Biochemist: A glutamate juts from a helix of ribosomal RNA large subunit methyltransferase H, from Streptococcus pyogenes serotype M3. How does our nanobody meet it?

Target: MKVKLICVGKLKERYLKDGISEYQKRLSRFCQFEMIELTDERTPDKASFADNQLIMSKEAQRIHKKIGERDFVIALAIEGKQFPSETFSELISGVTVKGYSTITFIIGGSLGLDSIIKKRANMLMSFGLLTLPHQLMRLVLTEQIYRAFMITKGSPYHK

Starting nanobody: QVQLQESGGGLVQAGGSLRLSCAASGRTSSLRMMGWFRQAPGKEREFVTAIGVRVDLSNYADSVKGRFTISRDNAKNTAYLQMNSLKPEDTAVYYCAGLRSVSKMTVGTVNYWGQGTQVTVSS

The two are predicted to dock like this:
Amino acid sequence: MKVKLICVGKLKERYLKDGISEYQKRLSRFCQFEMIELTDERTPDKASFADNQLIMSKEAQRIHKKIGERDFVIALAIEGKQFPSETFSELISGVTVKGYSTITFIIGGSLGLDSIIKKRANMLMSFGLLTLPHQLMRLVLTEQIYRAFMITKGSPYHK
Amino acid sequence: QVQLQESGGGLVQAGGSLRLSCAASGRTSSLRMMGWFRQAPGKEREFVTAIGVRVDLSNYADSVKGRFTISRDNAKNTAYLQMNSLKPEDTAVYYCAGLRSVSKMTVGTVNYWGQGTQVTVSS
Repeated sequence: MKVKLICVGKLKERYLKDGISEYQKRLSRFCQFEMIELTDERTPDKASFADNQLIMSKEAQRIHKKIGERDFVIALAIEGKQFPSETFSELISGVTVKGYSTITFIIGGSLGLDSIIKKRANMLMSFGLLTLPHQLMRLVLTEQIYRAFMITKGSPYHK
Repeated sequence: QVQLQESGGGLVQAGGSLRLSCAASGRTSSLRMMGWFRQAPGKEREFVTAIGVRVDLSNYADSVKGRFTISRDNAKNTAYLQMNSLKPEDTAVYYCAGLRSVSKMTVGTVNYWGQGTQVTVSS
């Protein structure tokens, strides 16, 4: 199974880079994990609604290029479905049972995801109503993907 | 100890529709998937469709895609099979199936079987 994580923007903090790198190493035993880091657009200081929509559309075009036609796409959005870790593990297994070989997670930029990406997504997922830095969401999501494999394996890592 | 009970089978004309139900009882908290198999006379029991109990992801055999829809009512522990555009080759005994894990449903992996309900599609 291949797992892709498409992210808009670059990691800036060393501790986030180190944390994500650790879970990527662990994940390599269970799947082909790929993190795809895309360039974000500059947001003008007094951006209009139209300016923001153009920025989101440009970011969406870059995201779309990295989505395989046969990918199962899970986009992170606050309006998405929340899962306990056990259910998230079952989701990942269920995607394979459904016949997909690639799961692609998407974390958008600071303005969020353009509706065309949400429409392409097979599912929207949420970590809850709190606002989190997108870079921290990468760490949390990477850890939760690792946890999902540990649950399937029956590892005591998940208690 | 999960018991599966099918209902809704019968005789229908080609092009018609039929809805099957499968009610689960007993230790239903152990179910992770529910699904349907079918067996025509002289043939092997074959997979039709399955759906996750806690994760609403479904899959279908190629022969029924676009015509059949599986769904669930969690409150009733019941799975439904809506069969549209029925063909004479859909004639079979339909068996409800249950799994204790989220994995590929095959005759050899199924944990619980229903008793079956006859579906007959006349030409």

Structural biologist: Every structure and binding effect here is computed, not measured. That glutamate, target E90, forms salt bridges with binder R32 in CDR1 and R54 in CDR2. More of CDR2 covers a neighbouring hydrophobic patch and reaches target K98, while CDR3 leans on the helix.

Biochemist: What does the first step, R32Y/V55G, do?

Structural biologist: It is predicted to impair binding severely. Binder R32 pairs with target E90, and V55 in CDR2 rests against target E90 and L91. The variant cannot be placed reliably. Losing either the charge or the hydrophobic side chain could be responsible.

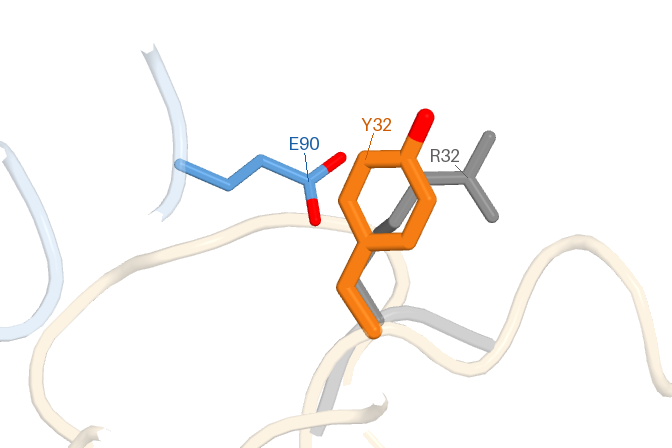
R32Y beside target E90, overlaid on the earlier pose, with the old side chain gray, the new one orange and the target blue. Throughout, dashed lines are the polar contacts of just the one model drawn; some don't hold up in repeat predictions, and the text doesn't count them.

Biochemist: And M33T, in CDR1?

Structural biologist: A large predicted loss. The methionine only grazes target V97, and the threonine variant has no dependable pose, so the contacts don't explain the drop.

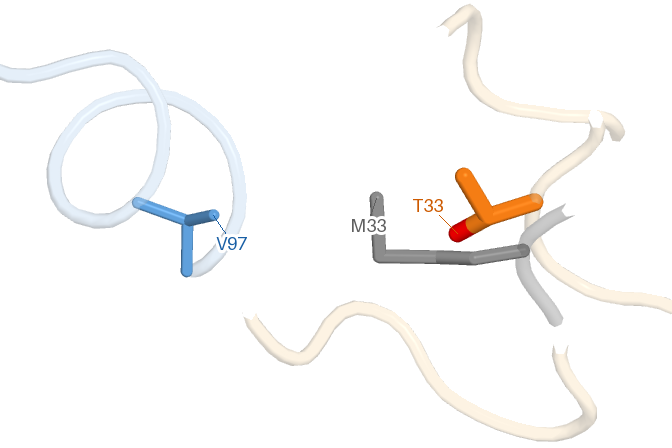
M33T beside target V97.

Biochemist: How does V102R fare in CDR3?

Structural biologist: It underperforms badly in silico. Valine sits against target E90 and S93, whereas arginine leaves the binding geometry uncertain. A positive charge near glutamate sounds attractive, but the long side chain may not fit.

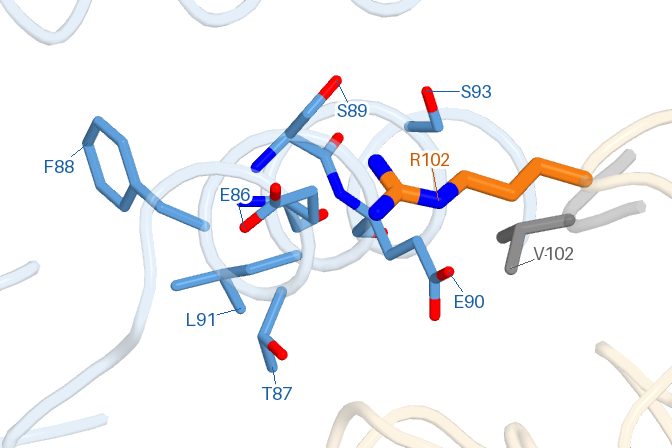
V102R overlaid on the earlier pose, with target E86, T87, F88, S89, E90, L91 and S93.

Biochemist: What about its neighbour, S103K?

Structural biologist: That is expected to help, and it joins the baseline, the best design so far. Serine and lysine both merely brush target V97, leaving the gain unexplained.

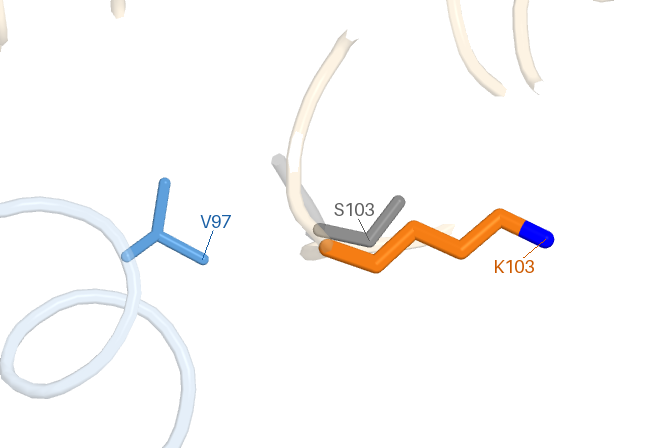
S103K near target V97.

Biochemist: With K103 carried forward, what does N59Y do?

Structural biologist: It is expected to hurt. In this baseline the CDR2 asparagine lightly touches target V97 and K98; with tyrosine, no reliable arrangement emerges. The ring may be too bulky there.

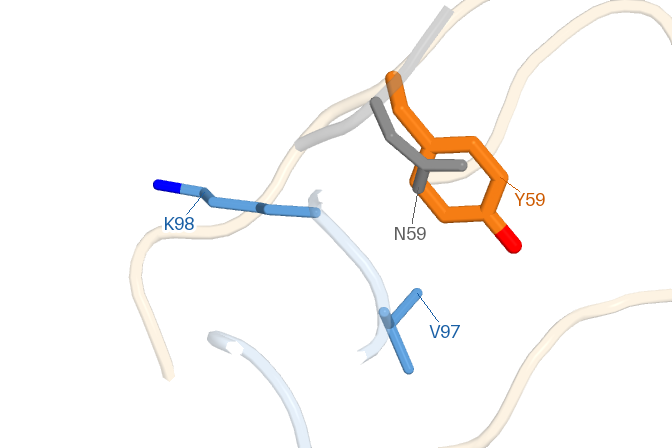
N59Y with target V97 and K98.

Biochemist: And the combination N59Y/V102I?

Structural biologist: The predicted loss is large. Binder N59 skims target V97 and K98, and binder V102 lies against target E90 and S93, but the variant's placement is unresolved. It fares worse than N59Y alone, suggesting that position 102 has little room for even an extra carbon, at least alongside that tyrosine.

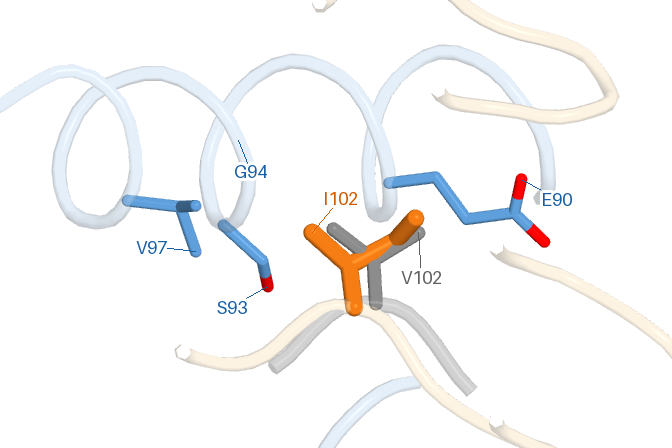
V102I among target E90, S93, G94 and V97.

Biochemist: What happens with R32W/R54E?

Structural biologist: It is predicted to impair binding sharply. Both arginines form salt bridges to target E90, and binder R32 also presses against it. The variant has no trustworthy pose. Removing both positive charges and setting an acid near an acid probably spoils the pairing, though the mutations' shares can't be separated.

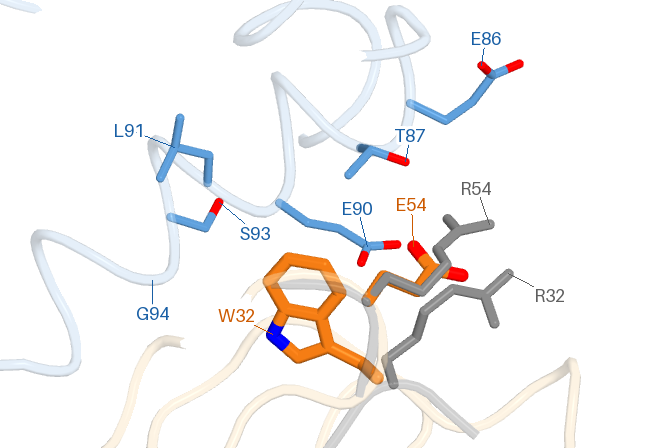
R32W/R54E overlaid on the earlier pose, with target E86, T87, E90, L91, S93 and G94.

Biochemist: How about G52V, in CDR2?

Structural biologist: It is predicted to improve binding greatly and enters the baseline. Glycine makes no consistent contact, while valine just reaches target E90 and G94. Nearby, binder L57 gains packing against target L91, and binder N59 against target K98, although binder R32 loses its packing against target E90. Valine restricts the backbone more than glycine, so it may work by steadying the loop.

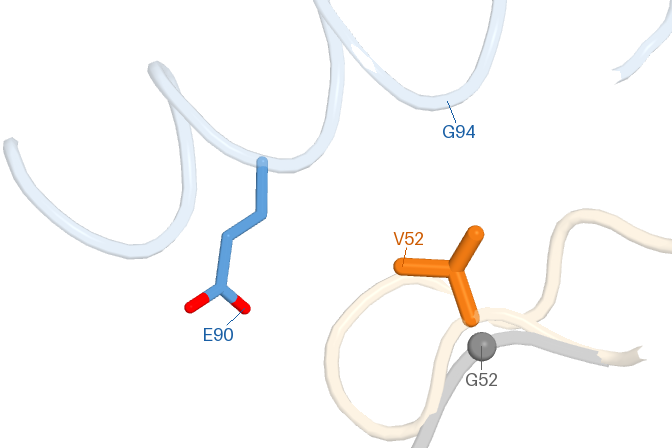
G52V beside target E90 and G94.

Biochemist: From there, what does V52F/S58F give?

Structural biologist: A predicted loss, despite added contacts. Binder F52 settles against target G94 and V97, replacing valine's light touch, and binder N59 gains a hydrogen bond to the backbone of target V97. Binder position 58 keeps its backbone hydrogen bond to target K98, which needs no particular side chain. These contacts don't account for the loss, and V52 and S58 stay.

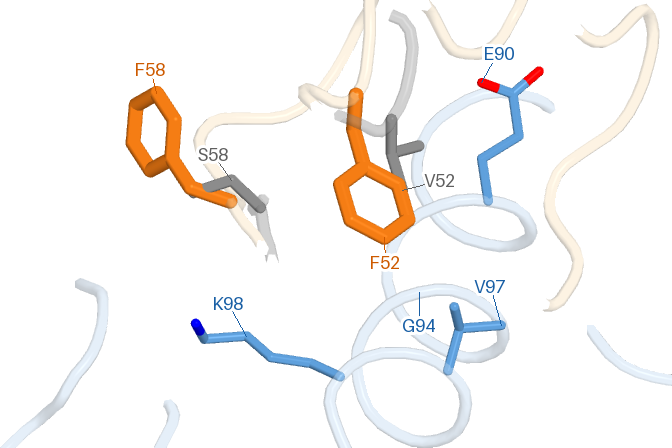
V52F/S58F with target E90, G94, V97 and K98.

Biochemist: And the step V55A?

Structural biologist: It underperforms the baseline in silico. Here valine nestles against target F83 and L91, while alanine retains only L91. The shorter side chain presumably covers less of that hydrophobic surface.

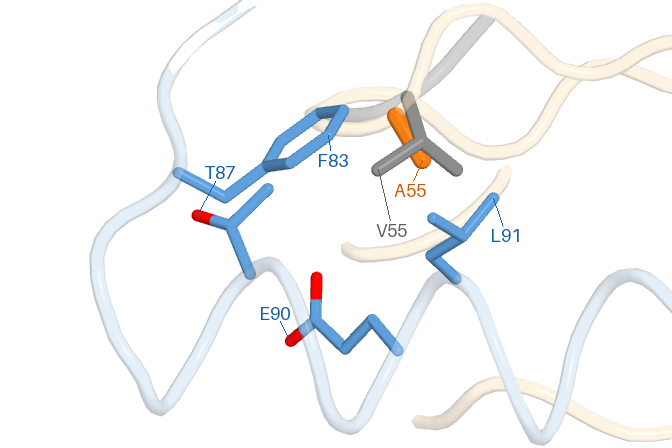
V55A among target F83, T87, E90 and L91.

Biochemist: What comes of D56G/N59V, both in CDR2?

Structural biologist: A predicted gain, so both carry forward. Binder position 56 has no persistent target contact before or after, and V59 lies against target K98 as asparagine does. Valine may suit the lysine's hydrocarbon stem, or glycine may ease the loop's turn. Neither mutation can take the credit alone.

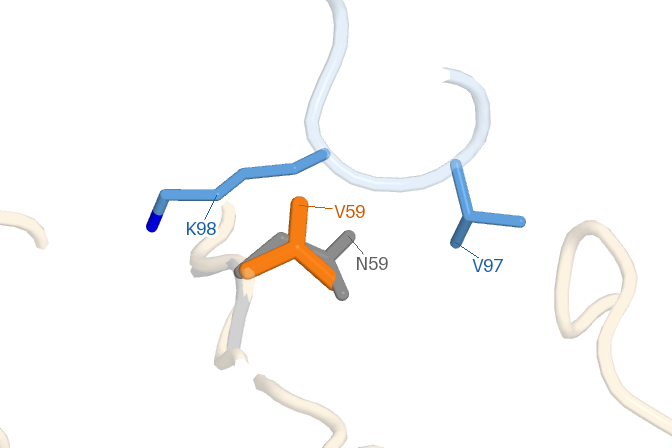
N59V near target V97 and K98.

Biochemist: How does L57V compare with that baseline?

Structural biologist: It is expected to hurt considerably. This CDR2 leucine spans target F72, L91, G94 and V95, whereas valine meets only target G94 and K98. Binder V55 also loses its packing against target E90. Valine seems too short to reach across the hydrophobic patch.

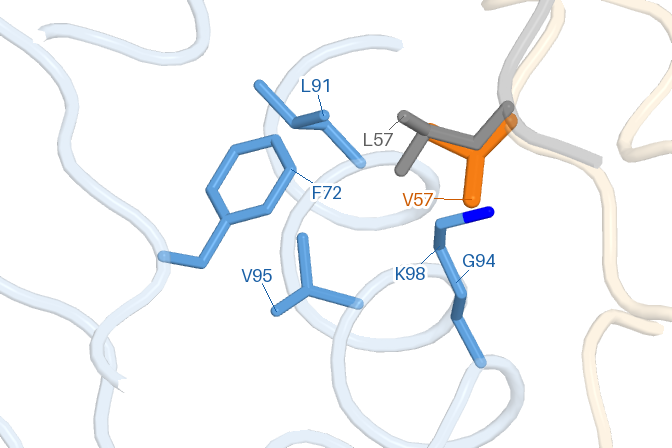
L57V with target F72, L91, G94, V95 and K98.

Biochemist: What about V59I?

Structural biologist: Predicted binding is essentially unchanged, so V59 stays. Isoleucine keeps the contact with target K98 and adds target V97, while binder L57 trades target L91 for K98. Those shifts may cancel out.

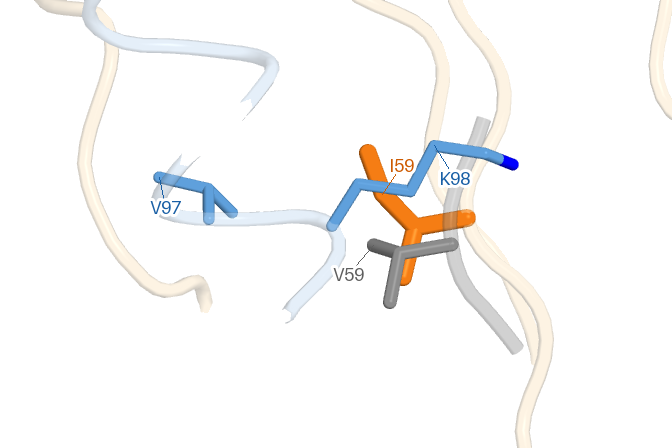
V59I beside target V97 and K98.

Biochemist: And V59G?

Structural biologist: That underperforms by a wide margin in silico. Valine's packing against target K98 gives way to glancing contact with V97 and K98. Binder M33 now rests on target V97, apparently without compensating. Position 59 seems to need some side-chain bulk, and glycine may also loosen the loop.

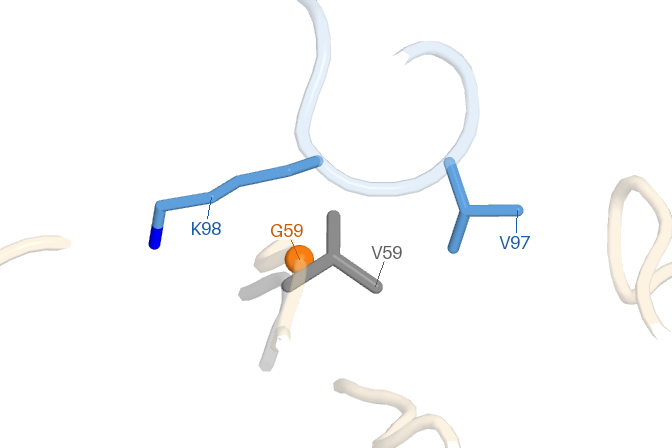
V59G beside target V97 and K98.

Biochemist: What does L57D do?

Structural biologist: It is predicted to impair binding heavily. Leucine covers target F72, L91, G94 and V95, while the aspartate variant finds no convincing placement. Burying a charge against that nonpolar surface is probably costly.

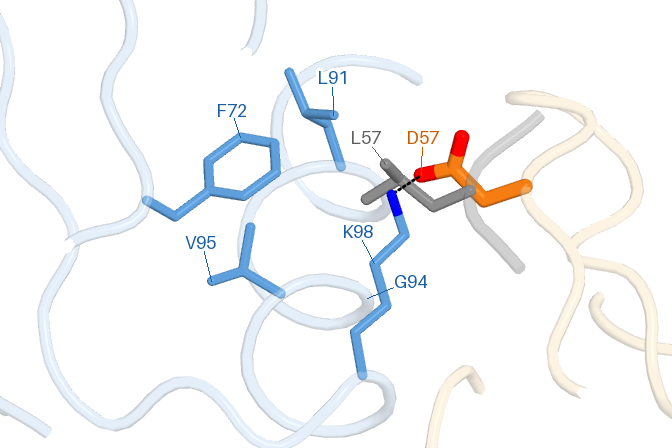
L57D with target F72, L91, G94, V95 and K98.

Biochemist: Which design comes out best overall?

Structural biologist: The one carrying G52V/D56G/N59V/S103K. It far outperforms the starting nanobody in silico, and its interface is modelled with confidence.

Final nanobody: QVQLQESGGGLVQAGGSLRLSCAASGRTSSLRMMGWFRQAPGKEREFVTAIVVRVGLSVYADSVKGRFTISRDNAKNTAYLQMNSLKPEDTAVYYCAGLRSVKKMTVGTVNYWGQGTQVTVSS

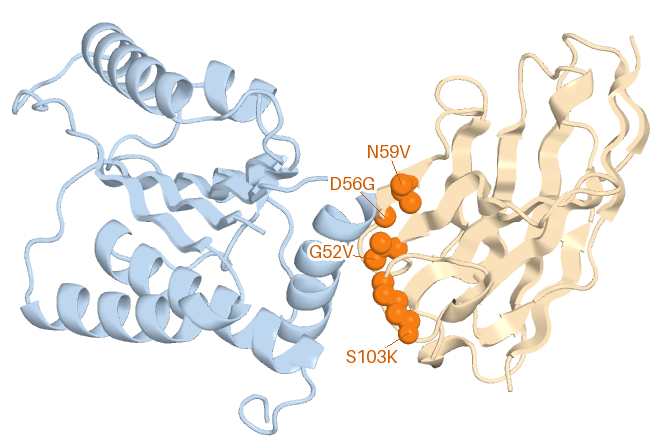
The final complex, with the target pale blue, the binder pale orange and the side chains that differ from the start as orange spheres.

Biochemist: So what does this target want from a binder?

Structural biologist: The predictions favor positive charge facing target E90, supplied by binder R32 and R54, beside well-fitted hydrophobic side chains. Binder L57 spans target F72, L91, G94 and V95, binder V55 covers target E90 and L91, and compact binder V102 meets target E90 and S93. Target K98 takes a backbone hydrogen bond from binder S58 and packing from valine or isoleucine at binder position 59. The binder's V52, M33 and K103 are also favored, despite little direct contact.

They argue against replacing the arginine pair, shortening binder position 55 or 57, putting an acid at 57, enlarging 102, or choosing glycine or tyrosine at 59.